# Mutational analysis of an antibody Fv modelled against redox-active disulfide protein 2

The target is bacterial redox-active disulfide protein 2, or a domain of it: MEIKILGSGCKNCVNLAANAKEALDNLGVNGEIIKVTDFKEIASYGVMRTPGLVVDGKVVSSGKVLTAKEIAEIIKK

The starting Fv is: VH: EVQLQQSGTVLARPGTSVKMSCKASGYTFTEYFIHWVKQRPGQGLEWIGSIVPANGNTNYKQKFKGKAKLTAVTSASTAYMEVNSLTNEDSAVYYCTRGRFNGGLDYWGQGTLVTVSA VL: DIQMTQTTSSLSASLGDRVTIGCRASQDIDDELNWYQQKPDGAVRLLIYYASKLQSGVPSRFSGSGSGTHFSLTISNLEQEDIGTYFCHQTYDTSRTFGSGTKLEIK

This is the structural model for those sequences.
Amino acid sequence: MEIKILGSGCKNCVNLAANAKEALDNLGVNGEIIKVTDFKEIASYGVMRTPGLVVDGKVVSSGKVLTAKEIAEIIKK
Amino acid sequence: EVQLQQSGTVLARPGTSVKMSCKASGYTFTEYFIHWVKQRPGQGLEWIGSIVPANGNTNYKQKFKGKAKLTAVTSASTAYMEVNSLTNEDSAVYYCTRGRFNGGLDYWGQGTLVTVSA
Amino acid sequence: DIQMTQTTSSLSASLGDRVTIGCRASQDIDDELNWYQQKPDGAVRLLIYYASKLQSGVPSRFSGSGSGTHFSLTISNLEQEDIGTYFCHQTYDTSRTFGSGTKLEIK
């Protein structure tokens, strides 16, 4: 599965990426975590706040640092 | 030098529409949001919404959905706001300003005064 | 919407004074707080972003502090050009709320 972290690498973006990795590890799911930092690319997802979380091409949150538990629940769906 | 130059004062009648402009210079227009902010006389600042000039995507504060329409013409480095169905409550100074994701609105236009009177 | 409270609506100070303007959020907004100055002629500029980071071109006598729900803007060595109204602004959620403003006058 593919997880994208939308943002310029701020502290919240780093924390969200770490939480996403923890979620994948806890579920035993193989996935790639991709950091998206280009303004036009981030904006093309329709978000206006970072960090953004994209799971298999779908924006599932923006402007929040979801916990690993919250991300795991999103991934299970 | 980054500048946002706004169109001039508008005197309008109730029930009509106004379209104001915000011409950007001194930076790459498509790399920033353009935000719009309302200030009624003697009052504070109120965020209206934003546009992504590169693709035209917009976000509005709920109370302004259907009231304000944001557009941009990238070839002219110009953003626009149209306010419809004008009432006295729409009499205000309207600012355009730019920003990135999160953080502050770092450059502001001079404001456009709109006065609505019968 | 997140409410942003500036309890002092106006204050008067002397040249050279150290002035502190407060801002309180109705919920934890981490450091997603900005400060703006509006000059008497209506011109607006960004002073501080992310609660404490000084915007390029803003004099170092301006500083911001706080996180969570309590924030302050400090102006050291007050100058005549600092007359205006100061607004805090949260970008934590999509309401993007401004405080009501604090008008600064020089006596």

The site comprises the target's helical residues Lys11, Asn12, Phe39, Lys40, Ile42, Ala43 and Ser44, and a loop running through Gly46, Val47, Met48, Arg49 and Thr50. Antibody residues are labelled VH or VL and numbered sequentially along each chain; unlabelled residues belong to the target. All structures and binding effects here are computed, and none is measured. Each mutant is compared with the parent sequence, the best design up to that point.

(1) Leucine in place of VH Arg100 and threonine in place of VH Gly103 make the modelled interaction much weaker. In the parent sequence, VH Arg100 lies against Phe39, while VH Gly103 makes no lasting contact. The mutant has no reliable docking geometry, so the cause is uncertain, although either mutation could reshape CDR-H3.

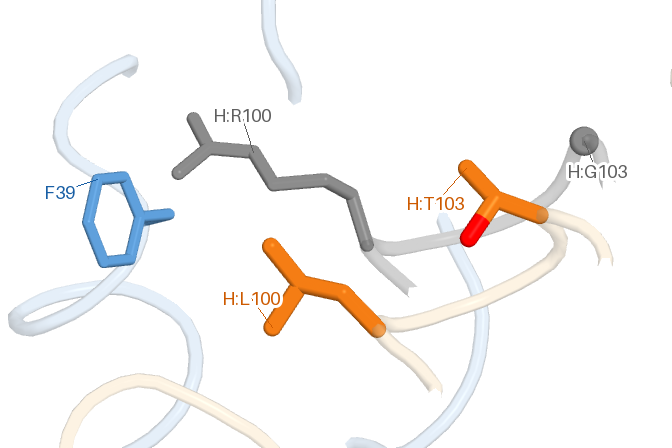
Leucine in place of VH Arg100 and threonine in place of VH Gly103, with Phe39; old side chains are gray, new ones orange and target residues blue. Dashes in these pictures mark polar contacts in a single prediction; the description keeps to bonds found in a majority of the models.

(2) With phenylalanine in place of VH Tyr32 and leucine in place of VH Phe101, the modelled interaction is essentially unchanged. Either ring at VH 32 only grazes Phe39. VH Phe101 spans Phe39, Ile42, Ala43 and Val47 through Thr50, whereas the smaller leucine retains Phe39, Ile42, Met48 and Thr50. Neighbouring contacts rearrange, including a new backbone hydrogen bond between VH Asn102 and Met48, which may compensate. The parent sequence is retained.

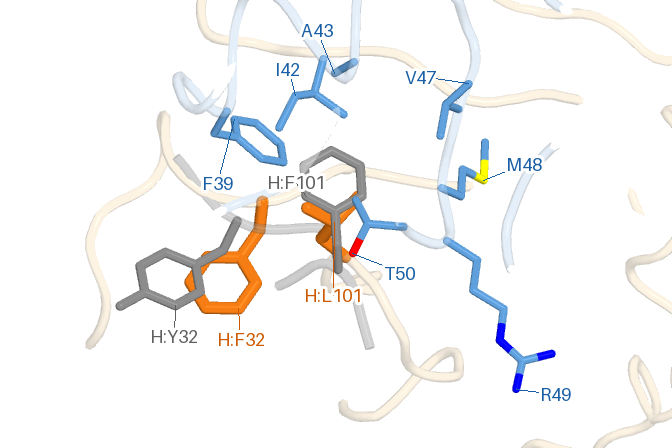
Leucine in place of VH Phe101 and phenylalanine in place of VH Tyr32, with Phe39, Ile42, Met48 and Thr50.

(3) Phenylalanine in place of VH Ala54, leucine in place of VH Asn57 and glutamate in place of VL Asp93 make the modelled interaction stronger. VH 54 still rests on Lys40, now with a ring that could cover more of the lysine's hydrocarbon stem. The light contact of VH 57 extends from Ala43 to Ser44 and Gly46, and VL Glu93 just reaches Arg49. VH Thr30 also gains a hydrogen bond to Lys40, and VL Thr94 meets Met48. The contributions cannot be separated, and all three mutations enter the parent sequence.

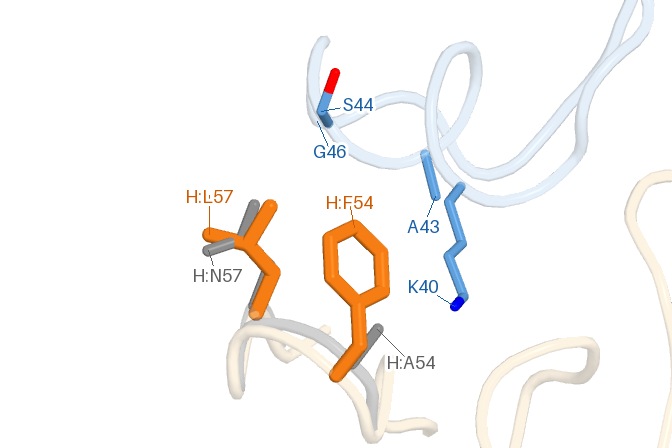
Phenylalanine in place of VH Ala54 and leucine in place of VH Asn57, with Lys40, Ala43, Ser44 and Gly46.

(4) Given glycine in place of VH Asn102, threonine in place of both VH Gly103 and VL Arg96, and aspartate in place of VL Thr94, the modelled interaction gets weaker. VH Asn102 lies against Arg49 and Thr50 and hydrogen-bonds to the Thr50 backbone; glycine does neither. Both VL positions give up their packing on Met48, a nonpolar partner poorly suited to aspartate. VH Thr103 makes no steady contact, but the complex remains defined, which points towards VH Leu100 as the greater problem in mutant 1.

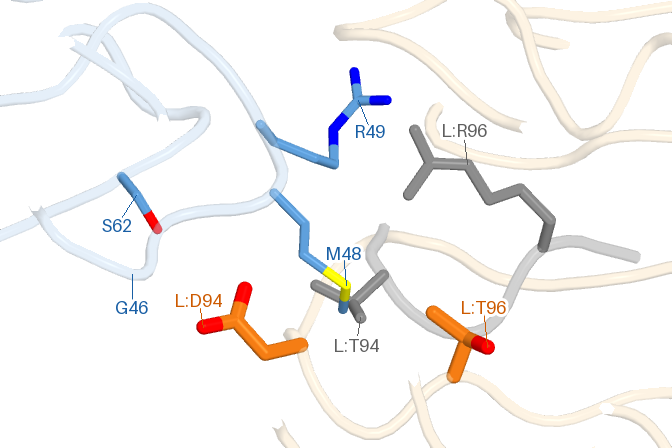
Aspartate in place of VL Thr94 and threonine in place of VL Arg96, with Gly46, Met48 and Arg49.

(5) This mutant has phenylalanine in place of VH Thr30, proline in place of VH Phe54, and asparagine in place of both VH Ser50 and VH Phe101. Its modelled interaction is far weaker, with no dependable placement. The mutations remove the hydroxyl and ring that engage Lys40, enlarge a residue beside Met48, and offer an amide to the largely nonpolar surface beneath VH Phe101. Any of these could contribute.

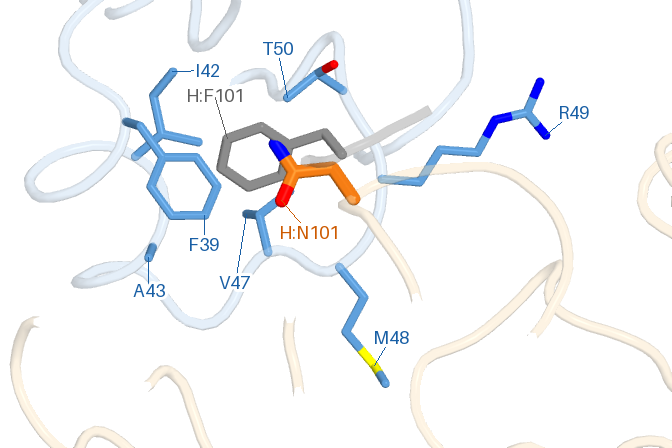
Asparagine in place of VH Phe101, with Phe39, Ile42, Ala43 and Met48.

(6) The modelled interaction gets weaker with leucine in place of VH Val52 and serine in place of both VL Thr91 and VL Glu93. The longer side chain at VH 52 moves from Ala43 to Phe39, while VH Phe33 loses Phe39 and VH Thr30 loses its bond to Lys40, suggesting that leucine displaces its neighbours. VL Ser93 still brushes Arg49. Gains elsewhere, including hydrogen bonds from the VL Ser91 backbone to Arg49 and from VH Asn55 to the Ala43 backbone, apparently fail to compensate.

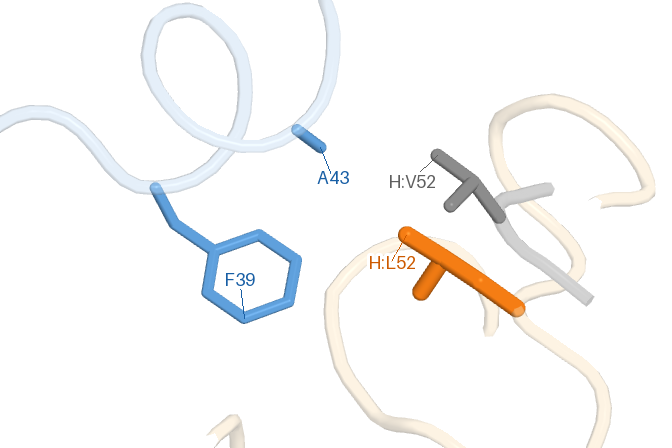
Leucine in place of VH Val52, with Phe39 and Ala43.

(7) Asparagine in place of VH Tyr32, valine in place of VH Phe33, leucine in place of VH Arg100 and serine in place of VH Asn102 weaken the modelled interaction severely. The first three positions all border Phe39 in the parent sequence, and serine may be too short to reach the Thr50 backbone. As in mutant 1, which shares VH Leu100, no clear binding mode emerges.

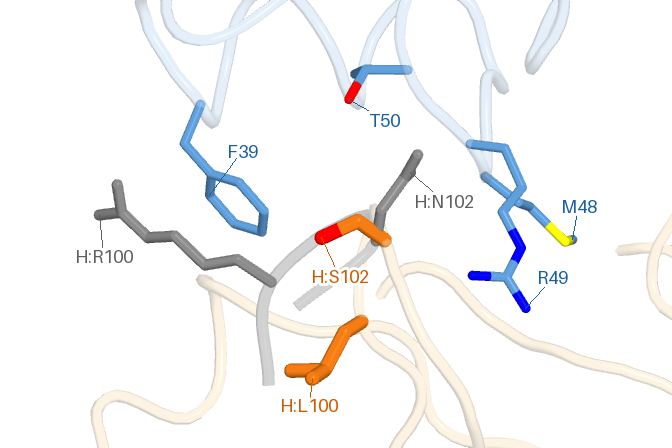
Serine in place of VH Asn102 and leucine in place of VH Arg100, with Phe39, Arg49 and Thr50.

(8) With serine in place of VH Phe101 and glutamate in place of VH Asn102, the modelled interaction becomes much weaker, and the position of the Fv is uncertain. Serine cannot cover the patch around Phe39, Ile42 and Met48, and glutamate lacks the hydrogen-bond donor of an amide. The pair probably removes both the nonpolar and the polar hold of CDR-H3.

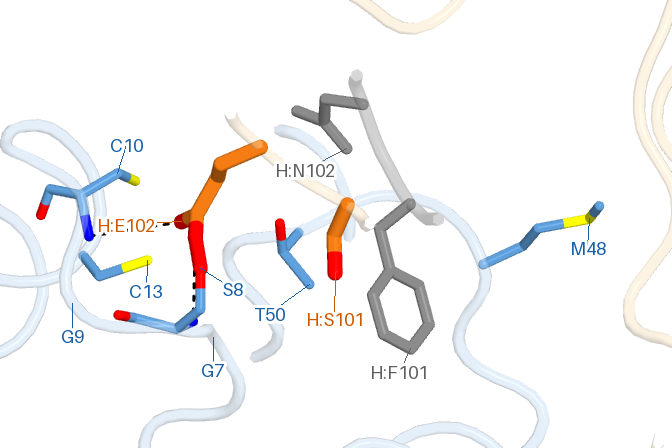
Serine in place of VH Phe101 and glutamate in place of VH Asn102, with Cys10, Cys13, Met48 and Thr50.

(9) Threonine in place of VH Ser50, leucine in place of VH Phe101, serine in place of VL Tyr92 and lysine in place of VL Arg96 give a far weaker modelled interaction. The Fv shifts on the target. VH Thr50 and VL Lys96 both lie against Met48, but VH Asn59 and VL Thr94 leave it, and the bond from VH Thr30 to Lys40 disappears. VH Leu101 makes the contacts tolerated in mutant 2, so it is unlikely to be the sole cause. VL 92 loses its backbone hydrogen bond to Arg49, suggesting that the tyrosine helps position that backbone.

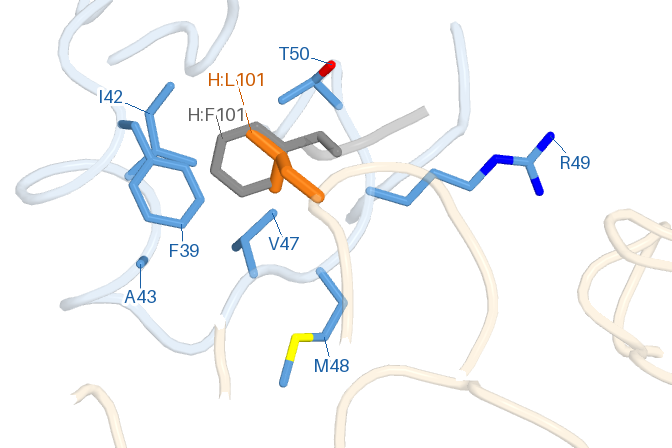
Leucine in place of VH Phe101, with Phe39, Ile42, Met48 and Thr50.

(10) With leucine in place of VH Phe33 and phenylalanine in place of VH Thr58, the modelled interaction gets stronger. VH Leu33 keeps Phe39 but releases Met48, which VH 58, previously out of contact, now touches lightly. VH Val52 moves from Ala43 onto Phe39 and Met48, and VH Asn55 hydrogen-bonds to the Ala43 backbone. Better nesting of CDR-H2 may outweigh the loss of contact between VH Phe101 and Val47, and between VL Thr94 and Met48. Both mutations join the parent sequence.

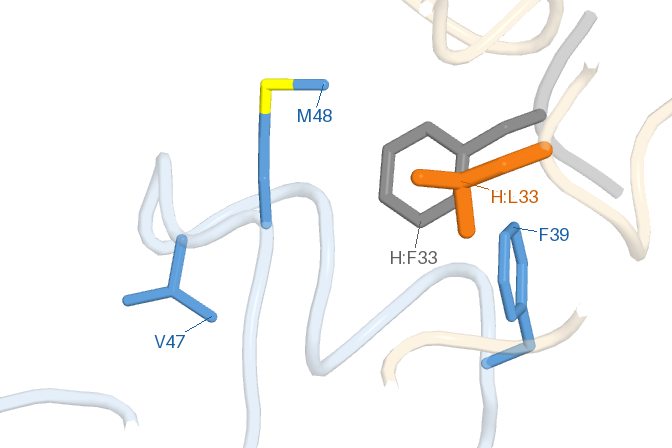
Leucine in place of VH Phe33, with Phe39, Val47 and Met48.

(11) Valine in place of both VH Arg100 and VH Phe101, tyrosine in place of VL Asp30 and asparagine in place of VL Glu32 leave the modelled interaction much weaker. No convincing complex is predicted. Valine probably covers too little of the surface beneath VH Phe101, and the VL mutations remove negative charge from the edge near Lys11 and Asn12, although the contacts there are only marginal in the parent sequence.

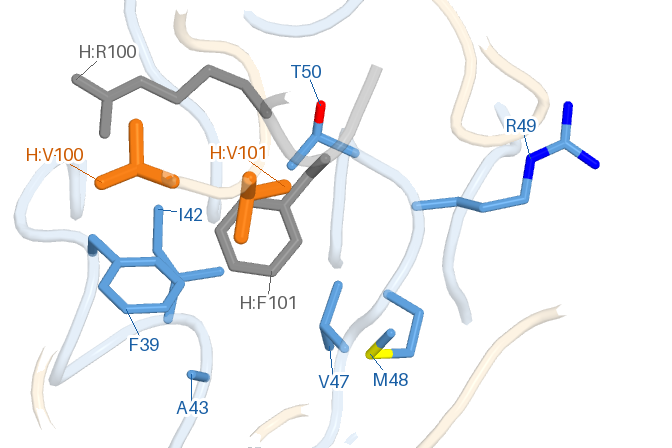
Valine in place of VH Phe101 and VH Arg100, with Phe39, Ile42, Met48 and Thr50.

(12) The modelled interaction weakens sharply with asparagine in place of VH Ser50, aspartate in place of VH Asn55, glutamine in place of VH Leu57 and isoleucine in place of VL Thr94. The docking is unresolved. Aspartate cannot donate a side-chain hydrogen bond to the Ala43 backbone, and glutamine puts a polar group where leucine lies on Gly46 and Met48. VH Asn50, shared with mutant 5, is also suspect, while VL Thr94 has only a faint contact with Arg49 to lose.

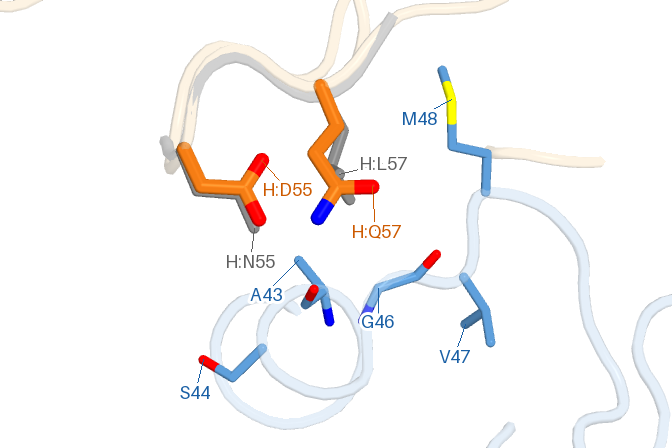
Glutamine in place of VH Leu57 and aspartate in place of VH Asn55, laid onto the parent sequence's pose, with Ala43, Gly46 and Met48.

(13) Serine in place of VH Glu31, tryptophan in place of VH Phe54 and aspartate in place of VL Glu93 produce a much weaker modelled interaction. VH 31 loses its slight contact with Lys40 but stays near Phe39, and VL 93 still skims Arg49. Tryptophan spreads from Lys40 onto Ala43 and Ser44. These contacts do not explain the loss, though the larger ring may fit poorly against the helix.

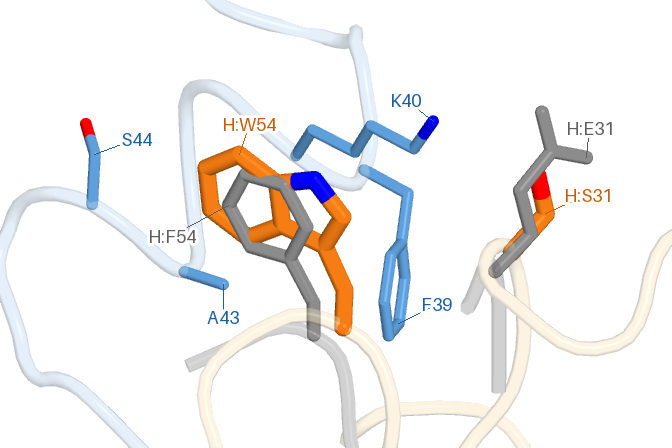
Tryptophan in place of VH Phe54 and serine in place of VH Glu31, with Phe39, Lys40, Ala43 and Ser44.

(14) With aspartate in place of VH Thr30, tryptophan in place of VH Leu33 and glutamine in place of VH Asn102, the modelled interaction is far weaker and has no settled geometry. Aspartate could in principle pair with Lys40, as threonine does. However, tryptophan may crowd Phe39, and glutamine's extra methylene may misalign the amide that bonds to Thr50 and its backbone.

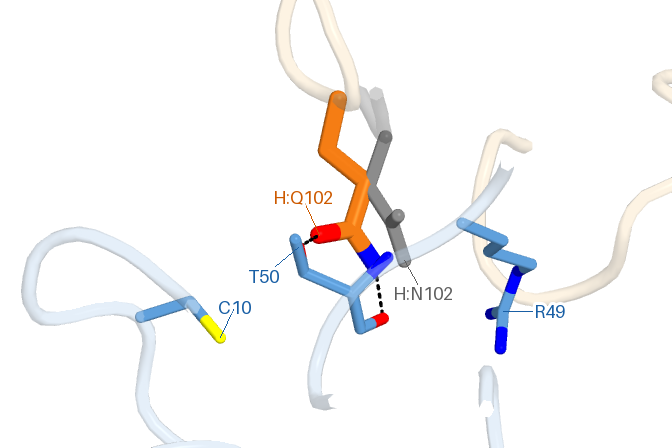
Glutamine in place of VH Asn102, with Cys10, Arg49 and Thr50.

(15) Valine in place of VH Arg100 and leucine in place of VH Asn102 greatly weaken the modelled interaction, leaving the placement in doubt. Leucine resembles asparagine in size, but its side chain cannot hydrogen-bond to Thr50. VH Arg100 only grazes Phe39 in this parent sequence, so any contribution it makes may lie in shaping the loop.

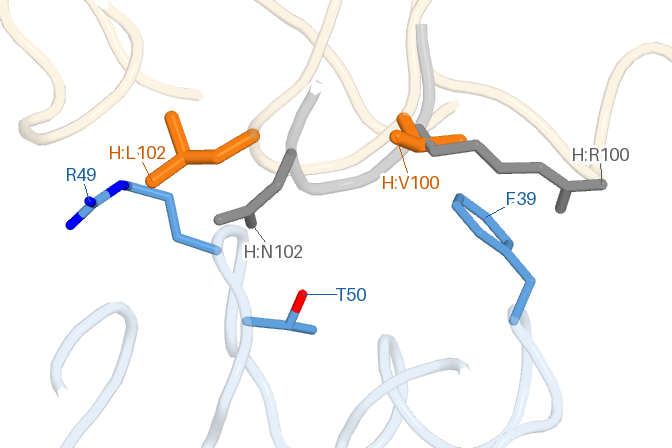
Leucine in place of VH Asn102 and valine in place of VH Arg100, laid onto the parent sequence's pose, with Phe39, Arg49 and Thr50.

(16) For isoleucine in place of VH Phe101 and serine in place of VL Tyr92, the modelled interaction is much weaker, without a trustworthy complex. Isoleucine is hydrophobic, but branching near the backbone may prevent it from settling among Phe39, Ile42 and Met48 as leucine can. VL Ser92 may also cost the bond to Arg49, as in mutant 9.

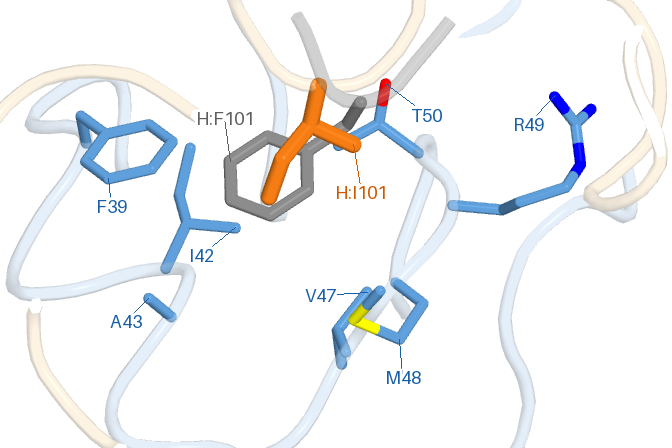
Isoleucine in place of VH Phe101, with Phe39, Ile42, Met48 and Thr50.

(17) Serine in place of both VH Glu31 and VH Gly99, aspartate in place of VL Glu93 and glutamine in place of VL Arg96 make the modelled interaction stronger. In this parent sequence VL Arg96 sits close to Arg49, so the neutral glutamine, which makes no steady contact, plausibly relieves repulsion. VH 99 stays clear of the target, and VH 31 and VL 93 remain peripheral. VH Asn102 takes over packing on Arg49 from VH Phe101 and keeps its bond to the Thr50 backbone, while losing that to the side chain. All four mutations are retained. Since mutant 13 shares VH Ser31 and VL Asp93, tryptophan is the likeliest cause of its decline.

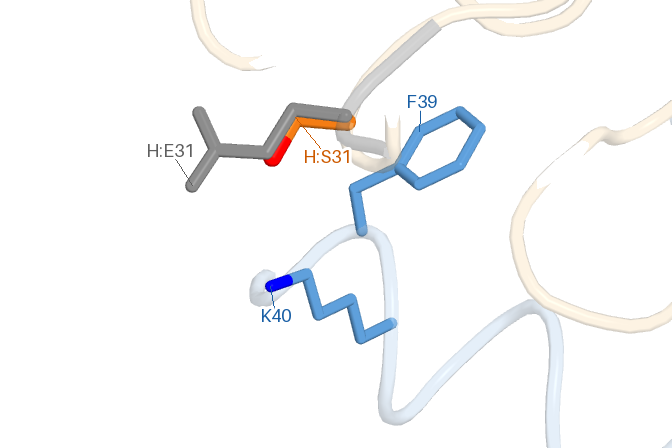
Serine in place of VH Glu31, with Phe39 and Lys40.

Mutant 17 is the best design overall, with a well-defined modelled interface and a far stronger predicted interaction than the starting Fv. It carries VH Ser31, Leu33, Phe54, Leu57, Phe58 and Ser99 and VL Gln96, with VL 93 back to aspartate.

Its sequence is: VH: EVQLQQSGTVLARPGTSVKMSCKASGYTFTSYLIHWVKQRPGQGLEWIGSIVPFNGLFNYKQKFKGKAKLTAVTSASTAYMEVNSLTNEDSAVYYCTRSRFNGGLDYWGQGTLVTVSA VL: DIQMTQTTSSLSASLGDRVTIGCRASQDIDDELNWYQQKPDGAVRLLIYYASKLQSGVPSRFSGSGSGTHFSLTISNLEQEDIGTYFCHQTYDTSQTFGSGTKLEIK

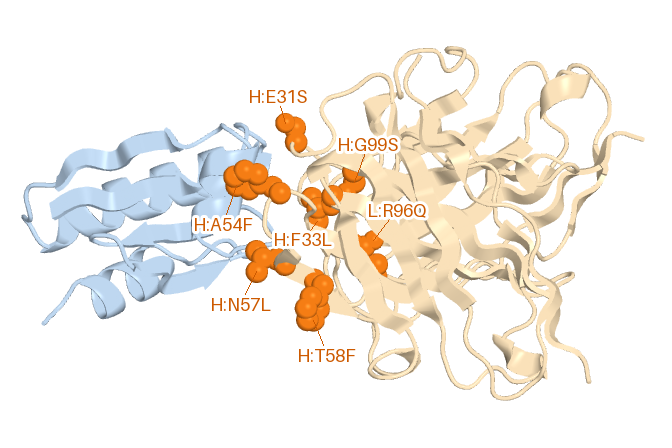
The final complex, with the target pale blue, the Fv pale orange and side chains that differ from the start as orange spheres.

The predictions favor nonpolar cover for Phe39, Ile42, Ala43 and Met48, centred on phenylalanine at VH 101 and supported by VH Leu33, Val52 and Leu57, with VH Asn59 also against Met48. Leucine is tolerated at VH 101 in one setting, whereas polar and β-branched residues there appear only in much weaker mutants. Lys40 suits the hydroxyl of VH Thr30 and the ring of VH Phe54, while the backbones of Ala43 and Thr50 suit asparagines at VH 55 and VH 102.

The target's basic residues are best met in these models by an acidic CDR-L1: VL Asp30 and Asp31 form salt bridges with Lys11, and VL Glu32 with Arg49, which also bonds to the backbones of VL Thr91 and Tyr92. The predictions argue against positive charge at VL 96 when it lies beside Arg49, against tryptophan at VH 33 or VH 54, and against replacing VH Ser50, Arg100 or Asn102, or VL Tyr92. Because every mutant combines several mutations, each of these preferences remains an inference.